# Minibinder edits against a Devosiaceae HIT domain-containing protein

The target was a HIT domain-containing protein from Devosiaceae, possibly a single domain of it. The site lay where a helix near its C-terminus runs beside a strand, offering hydrophobic surface bordered by arginines. All structures and binding effects here were computed, not measured, and may be mistaken.

Target sequence: MSAPADTVVGQRVALAREGRNPWLVARVSSGWVVMSDKQVVPGQLILLADPVVTTLNDLGPRERISFLTDMVLIGDALLAVTGCLRVNYDILGNTDPALHAHIVPRYVSETEERRVMPIWLYDWSTAELFSEDIHGELRRALGVEIARLTLAQAAE

Starting binder, 64 residues: MTKEKLEELLKIFEEGEPEVQEEIAKIIESMLKEAEDEGDKEMVEILEILLDSVQIALQQEEQN

Structure prediction before any mutation:
Amino acid sequence: MSAPADTVVGQRVALAREGRNPWLVARVSSGWVVMSDKQVVPGQLILLADPVVTTLNDLGPRERISFLTDMVLIGDALLAVTGCLRVNYDILGNTDPALHAHIVPRYVSETEERRVMPIWLYDWSTAELFSEDIHGELRRALGVEIARLTLAQAAE
Amino acid sequence: MTKEKLEELLKIFEEGEPEVQEEIAKIIESMLKEAEDEGDKEMVEILEILLDSVQIALQQEEQN
Repeated sequence: MSAPADTVVGQRVALAREGRNPWLVARVSSGWVVMSDKQVVPGQLILLADPVVTTLNDLGPRERISFLTDMVLIGDALLAVTGCLRVNYDILGNTDPALHAHIVPRYVSETEERRVMPIWLYDWSTAELFSEDIHGELRRALGVEIARLTLAQAAE
Repeated sequence: MTKEKLEELLKIFEEGEPEVQEEIAKIIESMLKEAEDEGDKEMVEILEILLDSVQIALQQEEQN
């Protein structure tokens, strides 16, 4: 059983702290927002918990509220920037056992069959990899909106 | 006092062009120093997160 720091999440948080995470979108109170390395749908994000812990339930009560509030803040950014129909939120951890949340925009342009499925049922073998050429403007726009929403939250 | 400055920054952010973000970062840095001088640990944490987020957005802007 791996320590949380040794997981992919832990390694990517370490890269984010060093300014070397190539997927980096933004910093929020509970951690780091990155683009998923596979963009099954454009704008697919991950909130990586920092400090790195194993599960959501390992957080104290205030930290749980902070993590969940940040998930919604990131979802609000997706709605504003992409005009997606809705946001899906998934906290899993079976494959990579450190706390992270998938925050996934869902679009009317998805086929009717796909729109009723969680993205985990999509064919990931054909998914576009994140690339600056294709997703860089989207990454920048999401980072700006997340920063704006973080400022708005602090001003309340 | 600090909330009023944050609200002012928010308006600038919402109305400003991307290049104005450097000015926002400088204002946050000034507020951060004030919070540090006052020993306001909660505000320091908030401002550090805001500054990091704005600076990340600035770096991505430079890549365009």

The binder faced the site with its first and third helices. All edits were to the binder, each step starting from the best design so far.

## Step 1: K3Y, E14D, Q59R

In the first helix, Lys3 hydrogen-bonded to the backbone of target Glu156, and Glu14 formed a salt bridge with target Arg148. Gln59, in the third helix, had no lasting contact. Predicted affinity increased, and all three edits were kept.

Tyr3 lay against target Leu151, Ala154 and Ala155, Asp14 met Val144, and Arg59 grazed Gly19. An aromatic ring plausibly suited that hydrophobic patch, though its effect was not isolated.

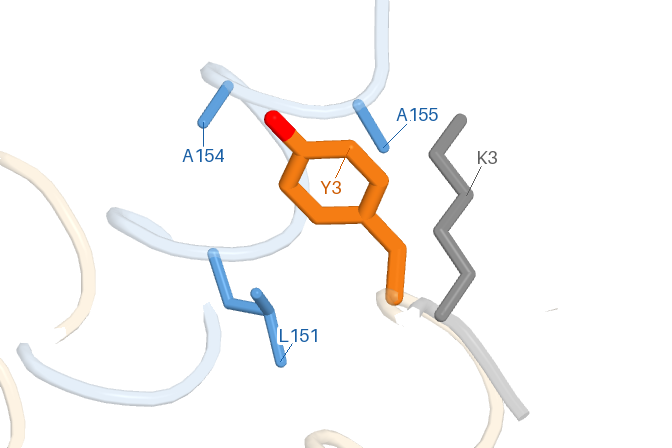
K3Y beside target Leu151, Ala154 and Ala155, with the old side chain gray (overlaid on the new pose), the new one orange and target residues blue. Dashes in these pictures mark polar contacts in a single prediction; the description keeps to bonds found in a majority of the models.

## Step 2: A57I

Ala57, in the third helix, by now had no consistent target contact. With isoleucine there, the design far outperformed its parent in silico and became the best so far.

Ile57 reached target Val144, probably filling space that a methyl group left empty. Binder Asp14 also gained a salt bridge and a backbone hydrogen bond with target Arg140, so part of the benefit may have been indirect.

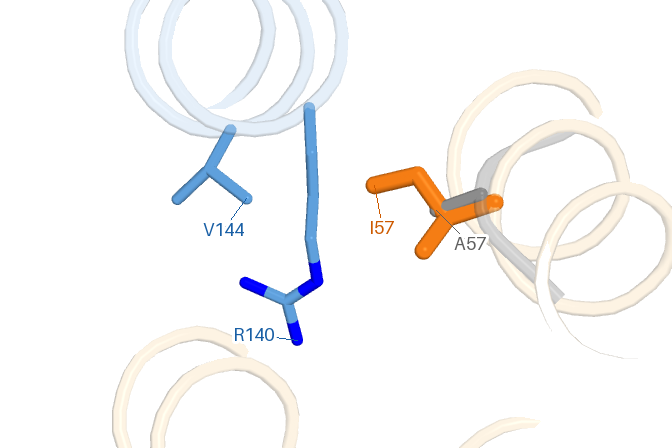
A57I with target Arg140 and Val144.

## Step 3: L10I, S53A, E61Y

Leu10 rested against target Ala147 and Arg148, Ser53 hydrogen-bonded to the Arg27 backbone, and Glu61 paired with Arg140. The variant was a far poorer predicted binder and was dropped.

Ile10 and Ala53 only brushed the target helix, while Tyr61 touched Arg140 without a salt bridge. Looser packing and the loss of two polar links could each have contributed.

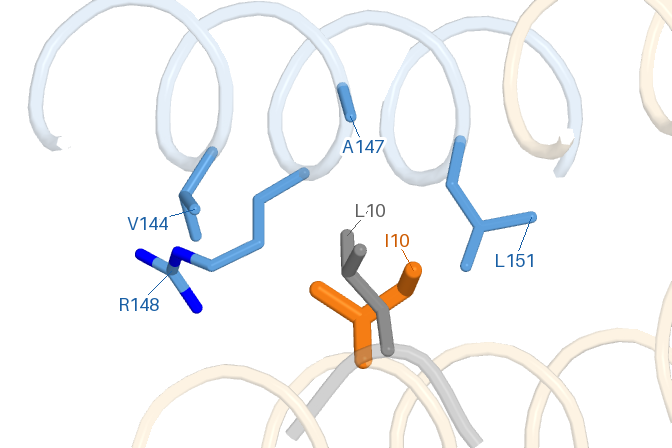
L10I with target Val144, Ala147, Arg148 and Leu151.

## Step 4: I46L, S53T

In the third helix, Ile46 touched target Thr150, Leu151 and Ala154, and Ser53 bonded to the Arg27 backbone. The pair was predicted to boost binding, and both edits were carried forward.

Leu46 retained target Leu151 and Ala154. Thr53 preserved the hydrogen bond and added contacts with target Ala26 and Gly143, while binder Leu50 gained Ala147 and Thr150. Threonine's extra methyl may have tightened the fit between the target's strand and helix, but neither edit was tested alone.

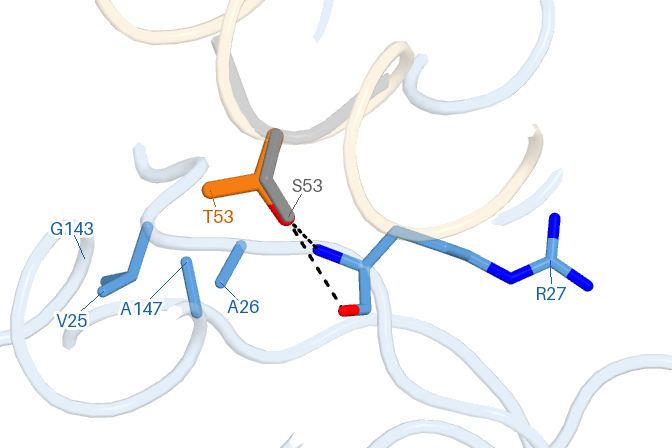
S53T with target Val25, Ala26, Arg27, Gly143 and Ala147.

## Step 5: I49T

Ile49, in the third helix, lay along target Arg27, Val28 and Ser29. Predicted affinity hardly moved, and the edit was not kept. Thr49 lost only Ser29, suggesting that this contact mattered little.

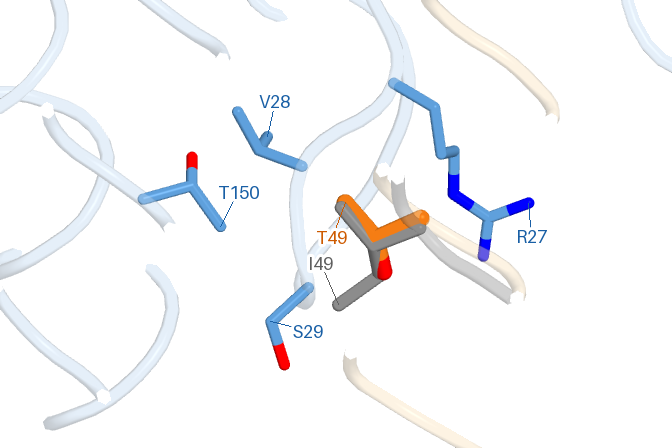
I49T with target Arg27, Val28, Ser29 and Thr150.

## Step 6: I27T

Binder Ile27 sat in the second helix, away from the target. The variant was level by the score and was set aside. Thr27 made no contact either, and binder Asp52 lost touch with target Trp32 at no evident cost.

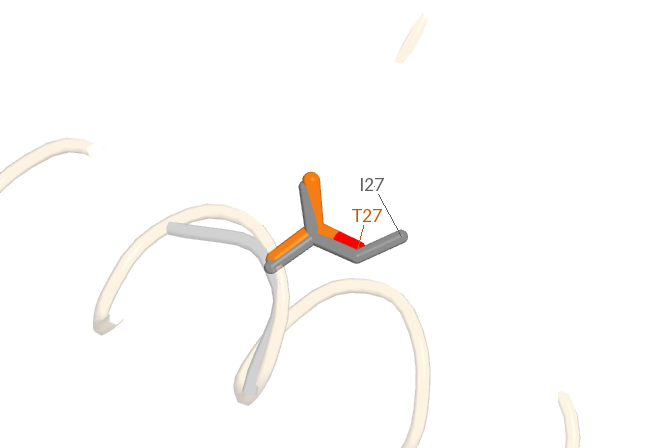
I27T, with no target residue near enough to draw.

## Step 7: E22D, I49T, Q55N

Binder Glu22 and Gln55 had no regular target partners, while Ile49 contacted Arg27 through Ser29. Performance in silico was comparable, so nothing was adopted. Asp22 and Asn55 stayed off the interface, and Thr49 held target Arg27 and Val28, likely enough to preserve the fit.

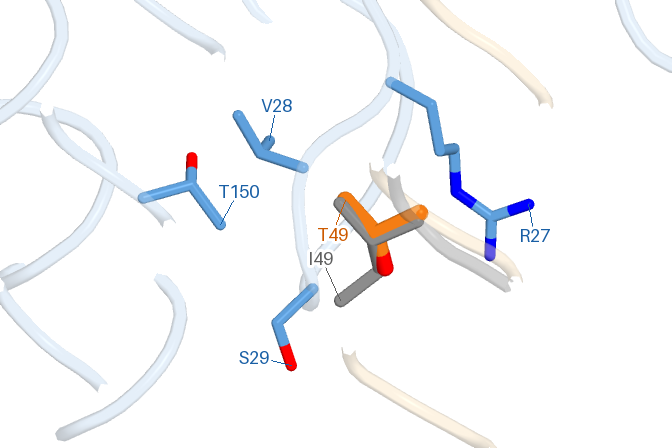
I49T with target Arg27, Val28, Ser29 and Thr150.

## Step 8: K41A

Lys41, in the third helix, did not engage the target. Alanine left predicted binding essentially unchanged and was not retained. It also made no contact, so the charge there appeared dispensable.

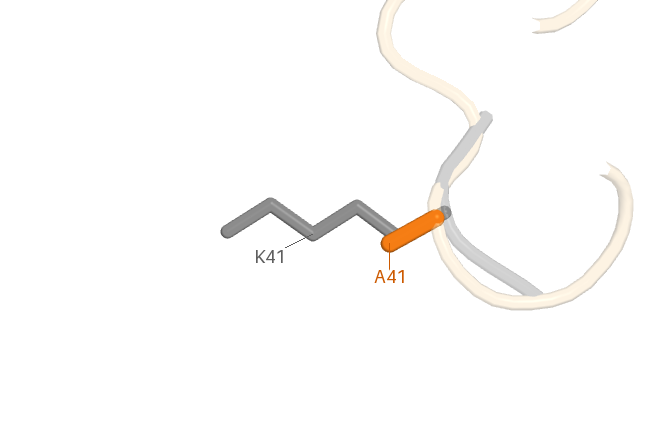
K41A, with no target residue in drawing range.

## Step 9: L6F, D52W

Leu6 touched target Leu151, while Asp52 contacted Trp32 and formed a salt bridge with Arg27. Predicted affinity decreased, and the edits were discarded.

Phe6 found no new partner. Trp52 touched target Arg17, Arg27 and Trp32 but could not supply the salt bridge, and binder Ile56 lost Trp32. Added bulk may have been a poor trade for the charge pair, though Phe6 could share the blame.

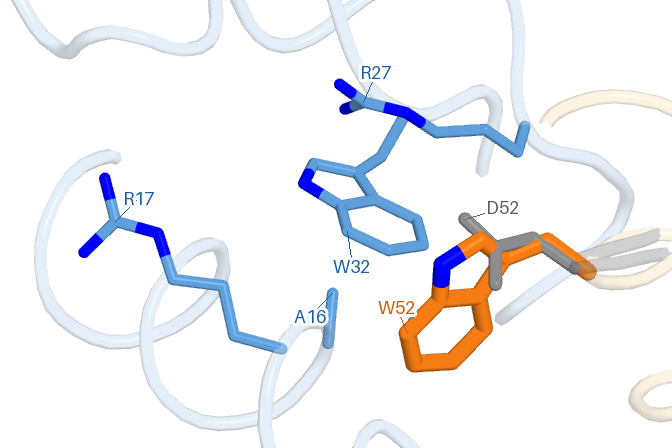
D52W with target Ala16, Arg17, Arg27 and Trp32.

## Step 10: E7L, L10H, I49V

Glu7 leaned on target Leu151, Leu10 on Ala147 and Arg148, and Ile49 on Arg27 through Ser29. This combination was inferior by the score and was rejected.

Leu7 kept target Leu151, and Val49 lost Ser29. His10 added target Val144 and Leu151, hydrogen-bonding to the Val144 backbone. However, binder Asp14 lost its backbone hydrogen bond with Arg140, and Leu50 shifted from Ala147 and Thr150 to Leu151. A polar ring on this largely hydrophobic surface may have unsettled its neighbors despite making more contacts.

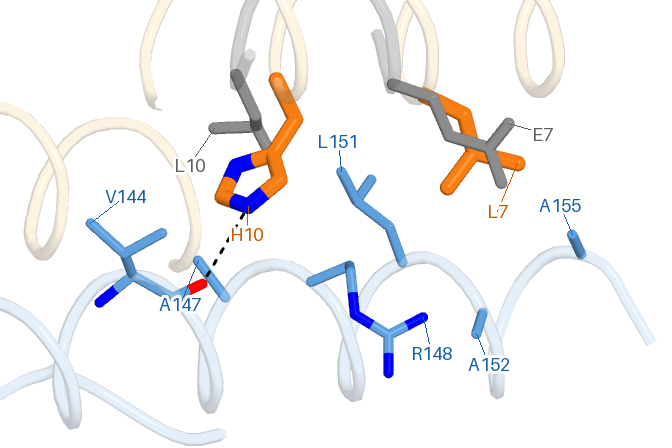
L10H and E7L with target Val144, Ala147, Arg148, Leu151, Ala152 and Ala155.

## Step 11: E22D, I49T

Glu22 was clear of the target, and Ile49 bordered its strand. The result was a similar predicted binder, which was not taken up. Asp22 touched nothing, and Thr49 again gave up only the seemingly minor contact with target Ser29.

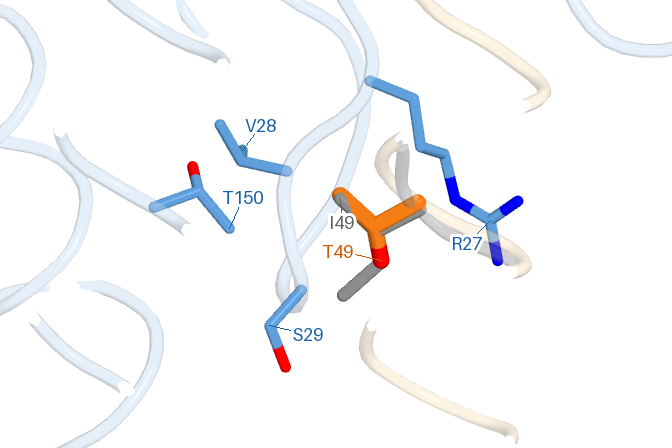
I49T with target Arg27, Val28, Ser29 and Thr150.

## Step 12: I27T, I49T

Of these two binder isoleucines, only Ile49 met the target, at Arg27 through Ser29. The variant tied in silico, leaving the best design so far in place. Thr27 stayed distant and Thr49 retained target Arg27 and Val28, consistent with the single edits.

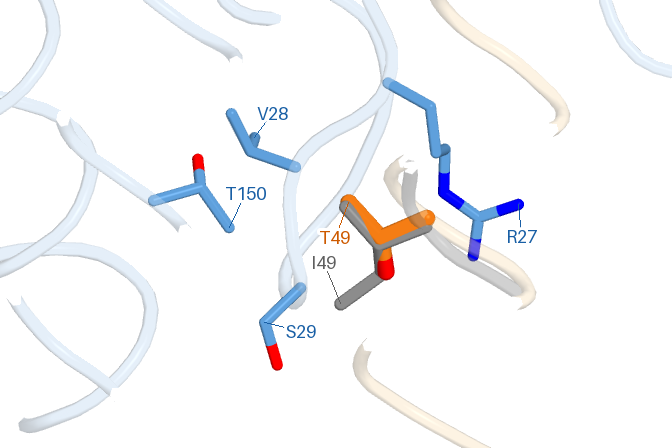
I49T with target Arg27, Val28, Ser29 and Thr150.

## Step 13: E7A

Glu7, in the first helix, rested against target Leu151. Alanine was predicted neither to boost nor to diminish binding appreciably, and was left out. It only skimmed Leu151, implying that the longer side chain contributed little.

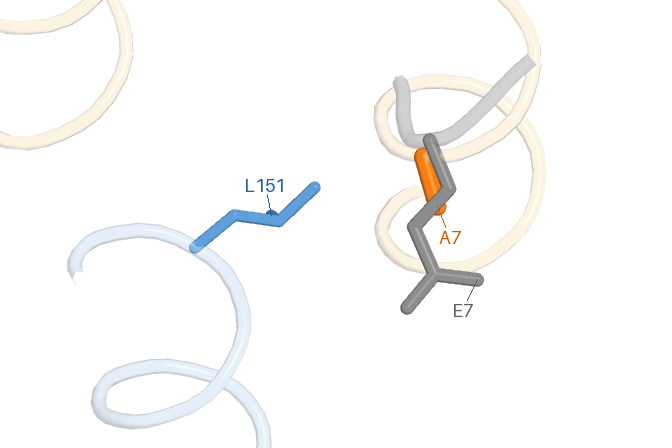
E7A with target Leu151.

## Step 14: D14E, L46M, I56A

Asp14 held target Arg140 through a salt bridge and a backbone hydrogen bond, and touched Val144. Leu46 met Leu151 and Ala154, while Ile56 covered Leu24, Ala26 and Trp32. The variant underperformed in silico and was abandoned.

Glu14 kept only target Val144, Met46 traded Ala154 for Thr150, and Ala56 reached only Leu24. The broken Arg140 links and thinner hydrophobic cover were plausible causes, but could not be separated.

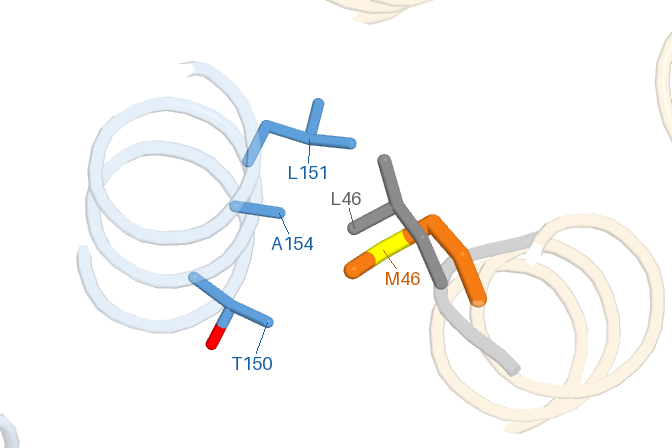
L46M with target Thr150, Leu151 and Ala154.

## Step 15: L46A

Leu46 sat against target Leu151 and Ala154. Predicted affinity stayed about the same, and leucine was retained.

Ala46 lost both contacts, while binder Leu50 moved from target Ala147 and Thr150 to Leu151, perhaps compensating. This tolerance hinted that position 46 had not driven the outcome of step 4 or step 14.

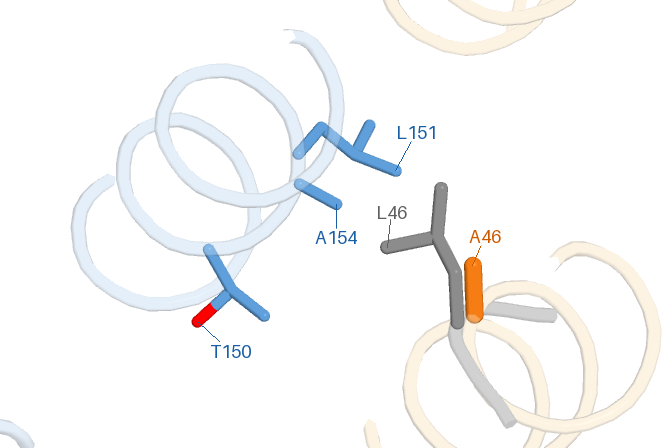
L46A with target Thr150, Leu151 and Ala154.

## Step 16: N64Q

Asn64, at the binder's C-terminus, hydrogen-bonded to target Glu132. Glutamine was equivalent by the score and was not adopted. It made the same bond, so either amide length seemed to fit.

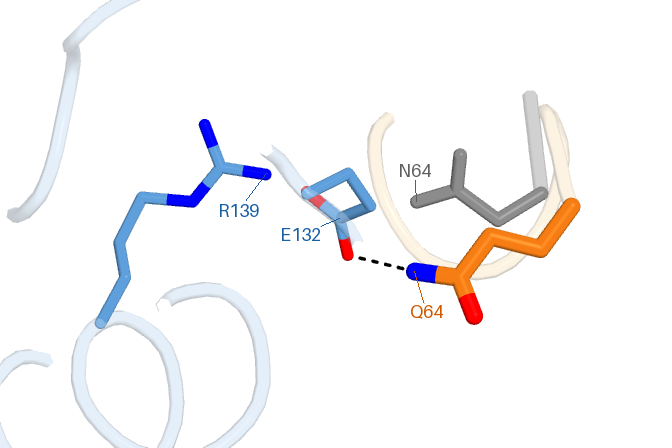
N64Q with target Glu132 and Arg139.

## Step 17: I49V, R59Q, E61D

Ile49 contacted target Arg27 through Ser29, Arg59 grazed Gly19, and Glu61 paired with Arg140. Predicted binding showed no real change, and the edits were not kept.

Val49 lost target Ser29, Gln59 hydrogen-bonded to the Gly19 backbone, and Asp61 maintained the salt bridge. The main interactions survived, which likely explained the even result.

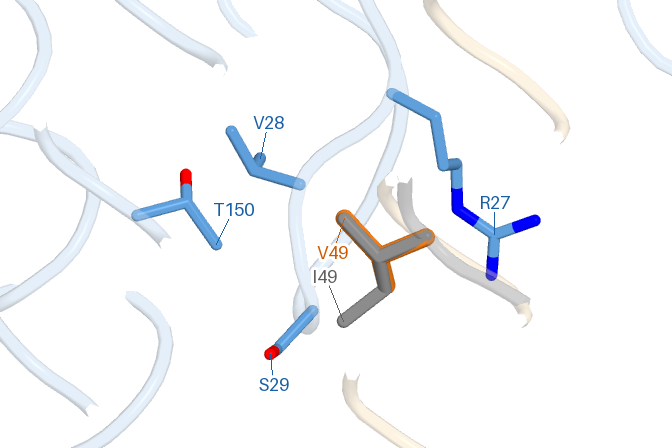
I49V with target Arg27, Val28, Ser29 and Thr150.

## The best design

The best design overall came from step 4 and carried K3Y, E14D, I46L, S53T, A57I and Q59R. It was a far better predicted binder than the start, with a confidently modelled interface.

Final sequence: MTYEKLEELLKIFDEGEPEVQEEIAKIIESMLKEAEDEGDKEMVELLEILLDTVQIILRQEEQN

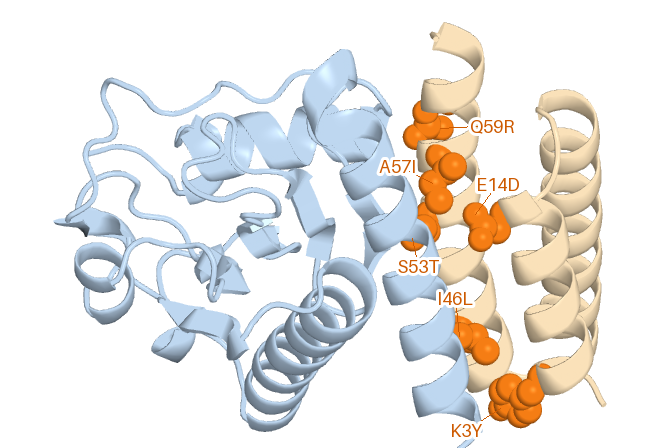
The final complex, with the target pale blue, the binder pale orange and side chains that differ from the start as orange spheres.

## What the predictions favor

The predictions favored close hydrophobic packing along the target helix. The clearest evidence was for binder Ile57 against target Gly143 and Val144. Combined edits also supported binder Tyr3 over Leu151, Ala154 and Ala155, Leu10 against Ala147 and Arg148, and Ile56 against Leu24, Ala26 and Trp32. At binder position 53, threonine offered both a snug fit and a hydroxyl for the target Arg27 backbone.

Around that core, the models favored acids facing the target's arginines: aspartate at binder position 14 and either acid at 61 for Arg140, and aspartate at 52 for Arg27. Binder Leu50 (against Ala147 and Thr150) and Gln60 (bonded to Arg139 and the Leu24 backbone) also carried the interface but were never varied.

Binder positions 7, 22, 27, 41, 46, 49, 55, 59 and 64 tolerated changes. The predictions argued against aromatics replacing the acids at 52 or 61, glutamate at 14, alanine at 53 or 56, and isoleucine or histidine at 10, although each was tested only alongside other edits.